The target is a DUF1488 family protein from Rhodospirillales: MPHQKVTAVLLRFLGEAGIYFPDRDAIRFTALSGGDALDCFVTRSALEVIGCSQSDRPAALIARFQQNRALIELAATVKYQRSPAGSVIALEAGDLQDLSQDLTRRLTPSRPGKTFDMEG

The starting design is a 93-residue helical minibinder: GIPGLMRRIEKLLERLEDADPEEARRLFPEIDELLEQLAAALDAARRRLAALEAAAGDPNSPEIRRFRQFVRDSVIREYIFELILKEQKKHFQ

Folding the sequences together gives this model.
């Protein structure tokens, strides 16, 4: 078998301010998979999972996106790995809800012995 | 510390993208070891954050909020590294 490009690539994100796309009611941002650009969108409904209201103006959506960029980028990475390359990555509310549950577990300290040592 | 460990892991994952199977076999245990060190450092950081929050008069002071965000972002980055490494290991299986 010839050596093949690894499918699980570290996505890079440009870090630019997101752009509101009225047609999708979403914030657009760009990921790079190797040298290839991928269009990513996070919808208003997805941003509502992390605190936006359904009546927020585009500037408020962009601010919320920027405040939560790491989480949204993780969601894009997870979704990309489930759906092979060559398509748009569109993040929906369920994508952020599932990930938030996983992150809550990961944010909880995991070392009971150290946590329960009352002598300090 | 944590940023240094993350930079080292990122560099090794970038090398892994173009690695042949022999180099990949050498890189996997090295990345695994760094991830273990990162997990331990993050666990300590989570405990430090919890202690600061419990002892603080205002657990949402700008300083505590900044550290909380750092811990959260670092845990997110660790999760990304784990996902990528898992997929890379499947590729060479």
């Amino acid at each position: 078998m010839p050596h093949q490009k690894v499918t699980a690539v570290l996505l890079r994100f440009l870090g630019e301010a997101g752009i509101y796309f009225p047609d999708r009611d979403a914030i657009r941002f760009t990921a790079l998979s190797g040298g290839d650009a991928l269009d990513c969108f996070v919808t208003r409904s997805a941003l509502e999972v992390i605190g936006c209201s359904q009546s927020d103006r585009p500037a408020a959506l962009i601010a919320r996106f920027q405040q939560n960029r790491a989480l949204i980028e993780l969601a894009a990475t997870v979704k990309y790995q489930r759906s092979p390359a060559g398509s748009v990555i569109a993040l929906e509310a369920g994508d952020l809800q599932d990930l938030s549950q996983d992150l809550t577990r990961r944010l909880t300290p995991s070392r009971p012995g150290k946590t329960f040592d009352m002598e300090g | 510390g944590i940023p240094g460990l993350m930079r080292r892991i990122e560099k090794l994952l970038e090398r892994l993208e173009d690695a042949d199977p022999e180099e990949a076999r050498r890189l996997f245990p090295e990345i695994d070891e760094l991830l273990e060190q990162l997990a331990a450092a993050l666990d300590a950081a989570r405990r430090r954050l919890a202690a600061l929050e419990a002892a603080a008069g205002d657990p949402n002071s700008p300083e505590i909020r900044r550290f909380r965000q750092f811990v959260r972002d670092s845990v997110i980055r660790e999760y990304i590294f784990e996902l990528i490494l898992k997929e890379q290991k499947k590729h060479f299986q």

The site includes a helical, largely nonpolar patch of the target (A70, L71, L74, L99, L103 and L107), edged by D102 and R106 and flanked by loops around A8 and P109. Binder helix 3 lies across the patch, and helix 2 meets the P109 loop. All structures and affinity outcomes here are computed predictions, with no measurements behind them.

## Round 1

Q: What does P21F do in binder helix 2?

A: It is expected to leave affinity about the same. Neither proline nor phenylalanine keeps a stable contact with the target, so the aromatic ring has no evident partner. The starting design stays.

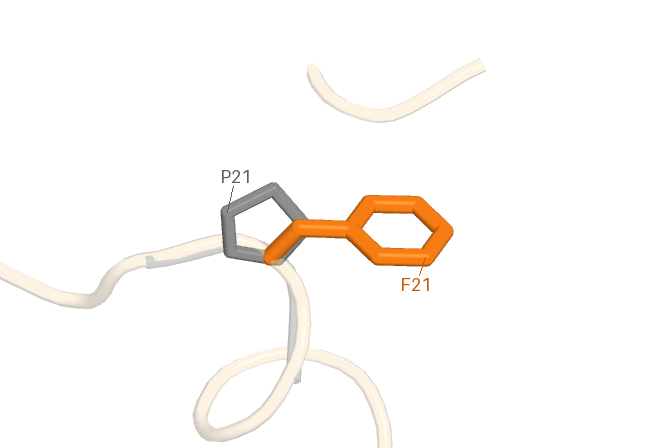
P21F, with the old binder overlaid on the new pose and no target residue near enough to draw; close-ups show old side chains in gray, new ones in orange and target residues in blue. Here and below, any dashes link polar atoms that lie close in one sampled model; the text counts only contacts that most of the models share.

## Round 2

Q: How does R47K/L83G/Q88E fare?

A: The trio is expected to reduce affinity sharply and is dropped. Binder R47 lies against target P109, while L83 and Q88 only graze the target. The variant cannot be placed reliably, so its contacts are unknown. Glycine may loosen helix 3, but no single swap can be blamed.

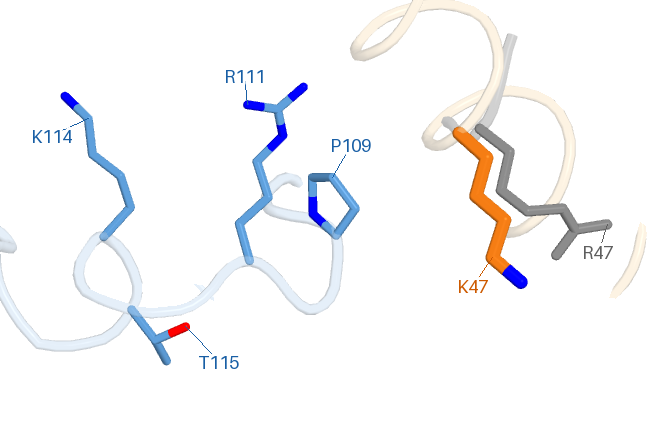
R47K with target P109, R111, K114 and T115.

## Round 3

Q: What follows from R46Y in helix 2?

A: Reduced affinity is expected, so arginine stays. Binder R46 hydrogen-bonds to the backbone of target R106 and rests on L107. The tyrosine variant has no dependable modelled position; perhaps a rigid ring fits poorly where a flexible chain lies.

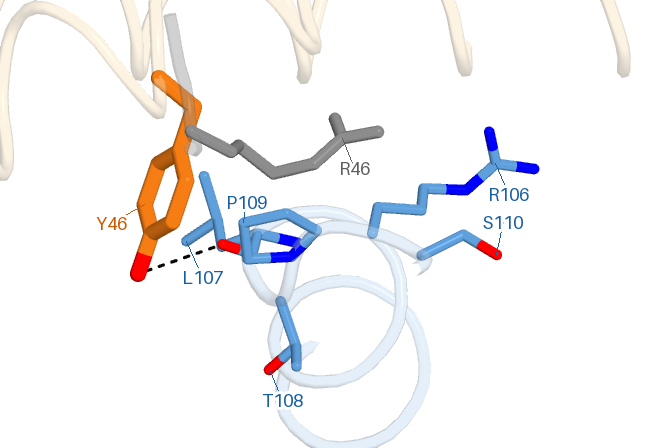
R46Y with target residues R106 through S110.

## Round 4

Q: What about E87I in helix 3?

A: Expected affinity hardly moves. The binder trades glutamate's contact with target A8 for isoleucine's with Q81, apparently an even exchange at the interface edge. The swap is not kept.

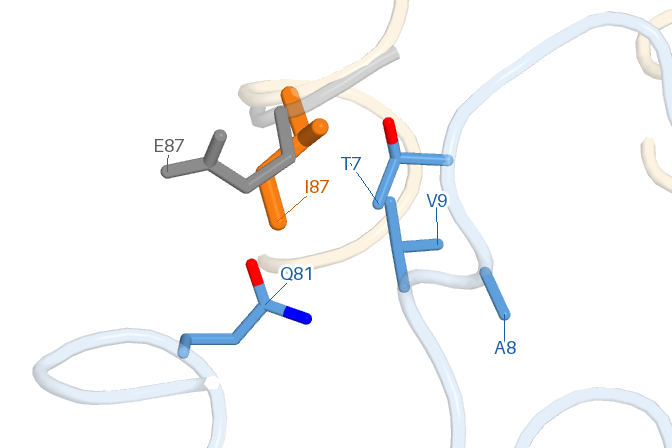
E87I with target T7, A8, V9 and Q81.

## Round 5

Q: What is the effect of Y79W in helix 3?

A: It is expected to enhance affinity greatly, giving the best design so far. Binder Y79 sits against target L74, L99, D102 and R106 and hydrogen-bonds to D102. Tryptophan loses that bond but keeps those neighbors and reaches L103, which binder R72 now touches too. Broader cover of the leucines probably outweighs the lost bond.

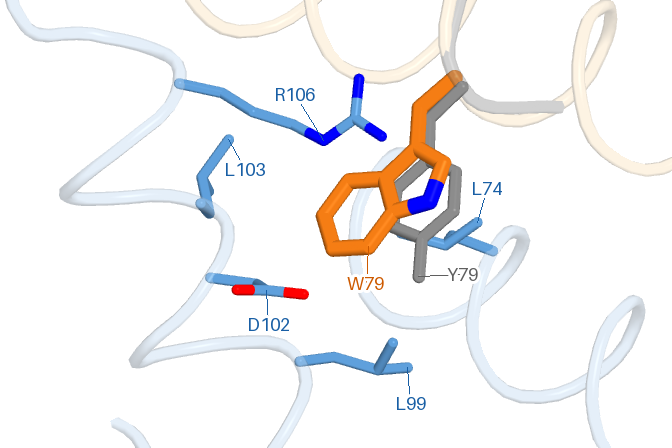
Y79W with target L74, L99, D102, L103 and R106.

## Round 6

Q: How does I76S, a helical turn away, compare?

A: A large reduction in affinity is expected, and isoleucine stays. Binder I76 nestles among target A70, L71, L74 and L103, whereas serine reaches only A70. Binder R72 also loses target L107. A small polar side chain likely leaves this hydrophobic hollow unfilled.

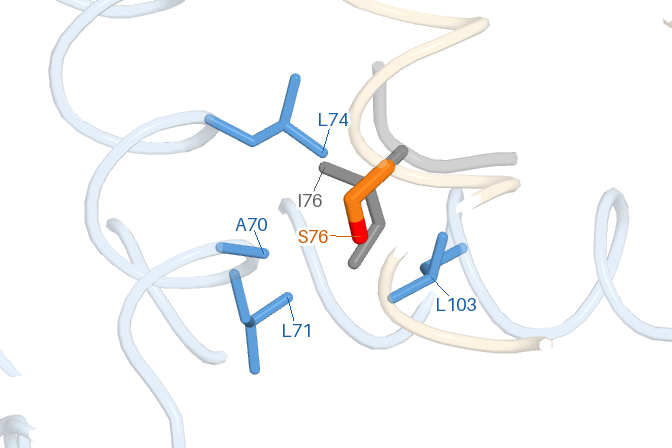
I76S with target A70, L71, L74 and L103.

## Round 7

Q: What happens with W79Q?

A: This swap is expected to reduce affinity steeply, so W79 remains. Glutamine restores a hydrogen bond to target D102 and still meets L74 and R106, but loses L99 and L103. The series of tryptophan, tyrosine and glutamine suggests that nonpolar area matters more here than that bond.

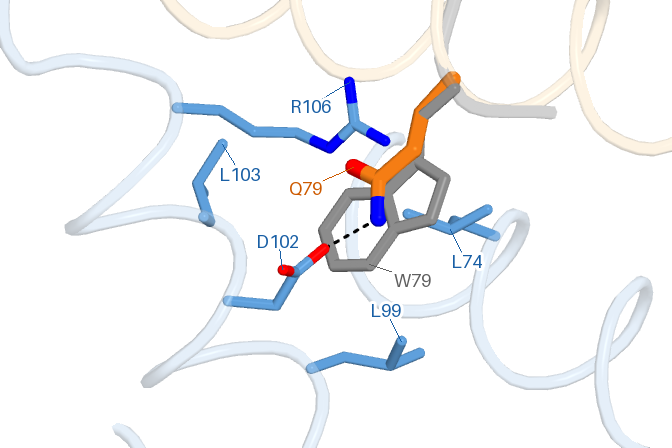
W79Q with target L74, L99, D102, L103 and R106.

## Round 8

Q: And I76P?

A: Proline is expected to reduce affinity and is set aside. It retains isoleucine's neighbors, target A70, L71, L74 and L103, but binder R72 loses L103 and L107. New contacts elsewhere, including a salt bridge from binder R77 to target E73, do not compensate. Proline lacks a backbone NH and may distort helix 3, while covering the hollow better than serine.

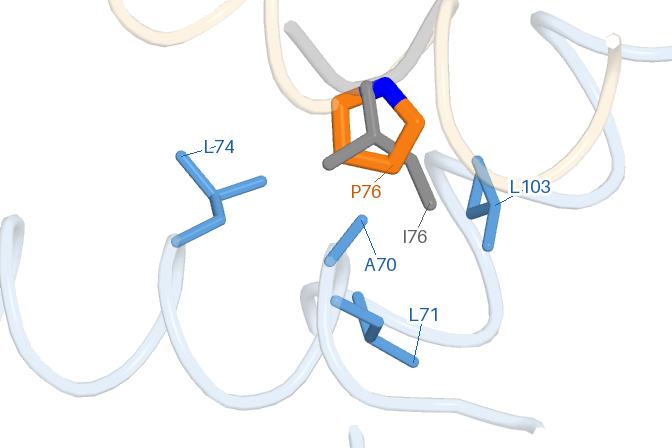
I76P with target A70, L71, L74 and L103.

## Round 9

Q: What does L35M do in helix 2?

A: It is expected to enhance affinity and is carried forward. Neither side chain holds a lasting contact with the target, so the contacts do not explain the gain. A change in the binder's own packing is one possibility.

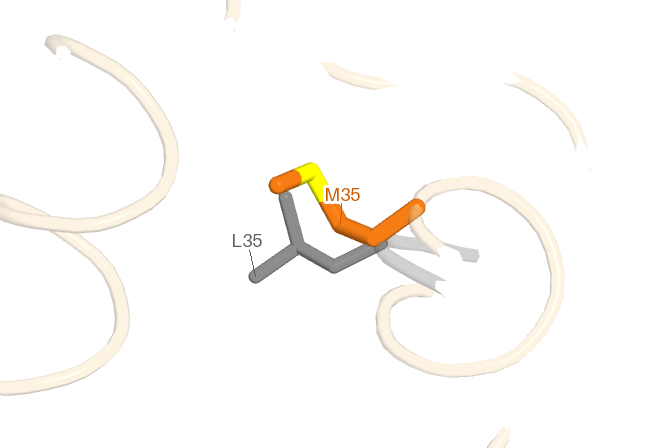
L35M, with no target residue near enough to draw.

## Round 10

Q: What comes of R72D in helix 3?

A: The expectation is reduced affinity, so R72 is retained. The binder's arginine lies along target L103 and L107, but aspartate meets only L107. Arginine's long hydrocarbon stem probably helps cover the leucines, though the charge reversal may also matter.

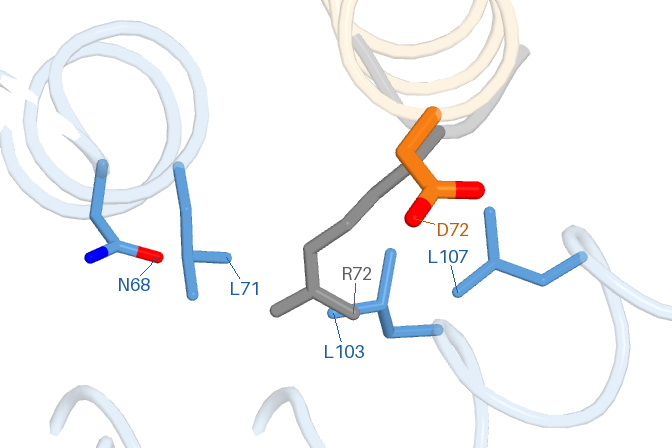
R72D with target N68, L71, L103 and L107.

## Round 11

Q: How does E10D in helix 1 fare?

A: No appreciable change in affinity is expected, and it is not adopted. Binder E10 has no persistent partner, while aspartate forms a salt bridge with target R12. Such a peripheral pair may gain little over contact with water.

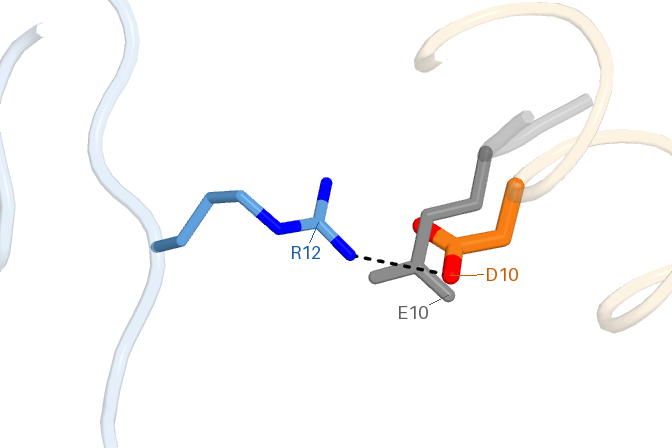
E10D with target R12.

## Round 12

Q: What is the result of E17D/D73E/R77P?

A: Together they are expected to reduce affinity severely and are discarded. Beforehand, binder E17 touches target L10 and pairs with R12, binder D73 and R77 rest on target A70, and R77 pairs with target E73. The variant's placement is too uncertain to read contacts from. Proline within helix 3 is a plausible cause, but is not tested alone.

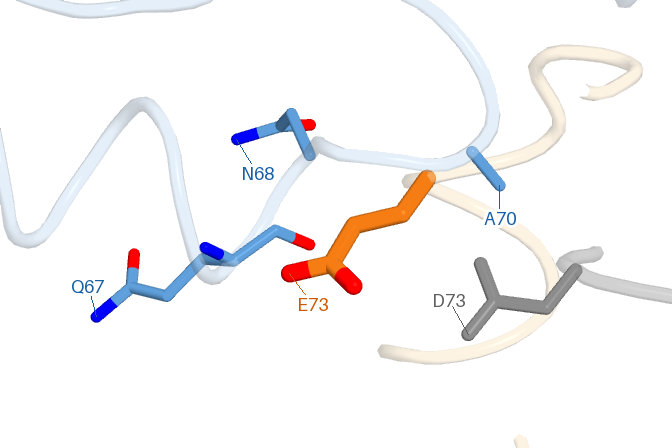
D73E, with the variant overlaid on the earlier pose, beside target Q67, N68 and A70.

## Round 13

Q: What about R46I/R48Q/I84L?

A: Expected affinity is essentially level, and the set is not kept. Binder I46 preserves arginine's contacts with target L107 and P109 but loses the hydrogen bond to the R106 backbone. Position 48 stays out of contact, and binder L84 keeps target L10 but loses V9. The bond seems dispensable in this combination, though the swaps could offset one another.

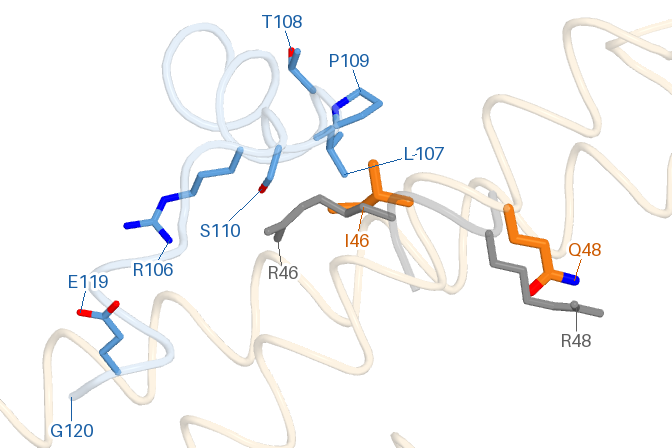
R46I and R48Q with target R106 through S110, E119 and G120.

## Round 14

Q: What does D43E/R47H/L83V bring?

A: The combination is expected to enhance affinity and becomes the best design so far. Binder D43 by now only brushes target P109 and S110; the longer glutamate hydrogen-bonds to both the backbone and side chain of S110. Binder position 47 shifts from target P112 to P109, with histidine also bonding to the S110 backbone. V83, like leucine, makes only light contact, and binder Q88 gains a bond to the target's A8 backbone. A firmer hold around S110 may explain the gain, but no swap earns individual credit.

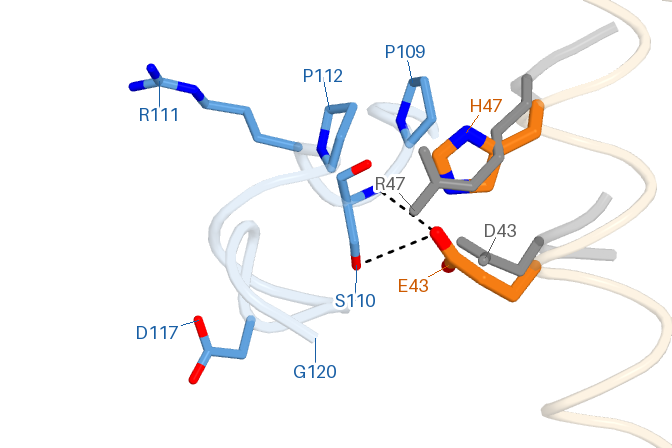
R47H and D43E with target P109, S110, R111, P112, D117 and G120.

## Round 15

Q: How does I80K in helix 3 compare?

A: Affinity is expected to stay much the same, so I80 remains. Both side chains touch target L74, while contact with target L10 passes from binder E10 to E17. Lysine's stem can presumably stand in for isoleucine while its charge reaches water.

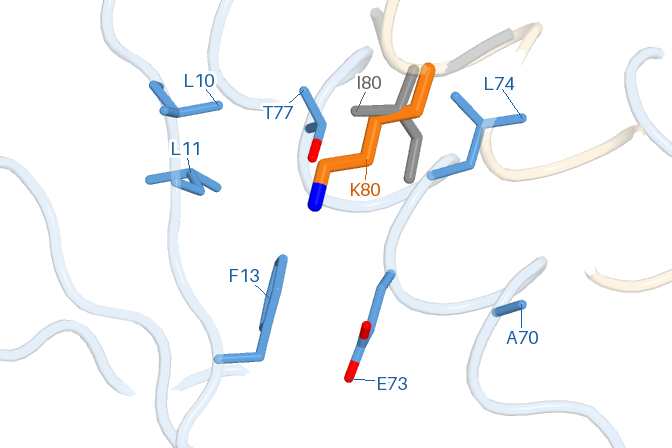
I80K with target L10, L11, F13, A70, E73, L74 and T77.

## Round 16

Q: What does L16A do in helix 1?

A: Enhanced affinity is expected, and the swap is kept. Binder L16 has no regular target contact, and alanine merely skims target T7. That is too little to explain the gain, which may be indirect.

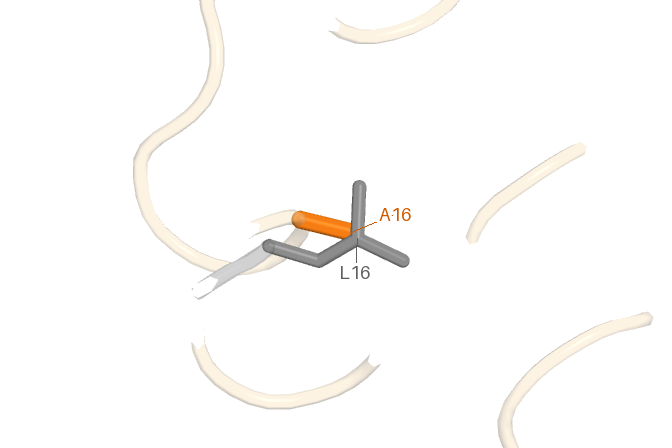
L16A, with no target residue near enough to draw.

## What the target wants

The best design overall carries L16A/L35M/D43E/R47H/Y79W/L83V: GIPGLMRRIEKLLERAEDADPEEARRLFPEIDELMEQLAAALEAARHRLAALEAAAGDPNSPEIRRFRQFVRDSVIREWIFEVILKEQKKHFQ

Its interface is modelled with confidence, and its expected affinity is far higher than the starting design's.

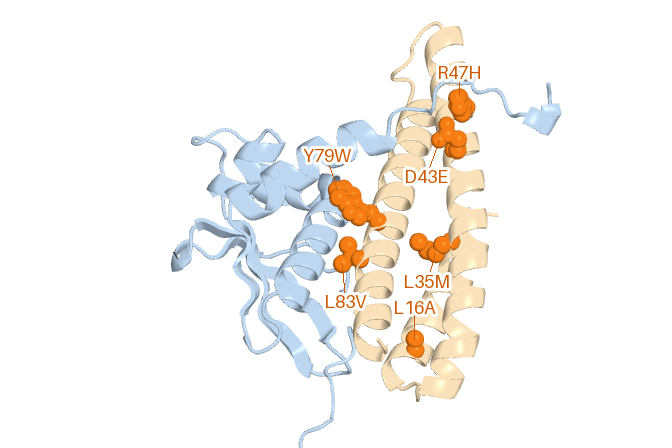
The final complex, with the target in pale blue, the binder in pale orange and the changed side chains as orange spheres.

The predictions favor an intact helix 3 covering the target's leucine patch, with a large aromatic at binder position 79, a branched hydrophobic residue at 76 and a long side chain such as arginine at 72. Alongside, binder E78 and E82 pair with target R106 in the final model, though neither is varied.

On helix 2, the predictions favor E43 and H47 hydrogen-bonding to target S110, a pair tested only together with V83. Binder A16 and M35 are also favored, for unclear reasons, while positions 10, 21, 80 and 87 tolerate the swaps tried.

The predictions argue against serine at 76, glutamine at 79, aspartate at 72, tyrosine at 46 and proline in helix 3. In these models, an added polar bond is no substitute for covering the target's nonpolar surface.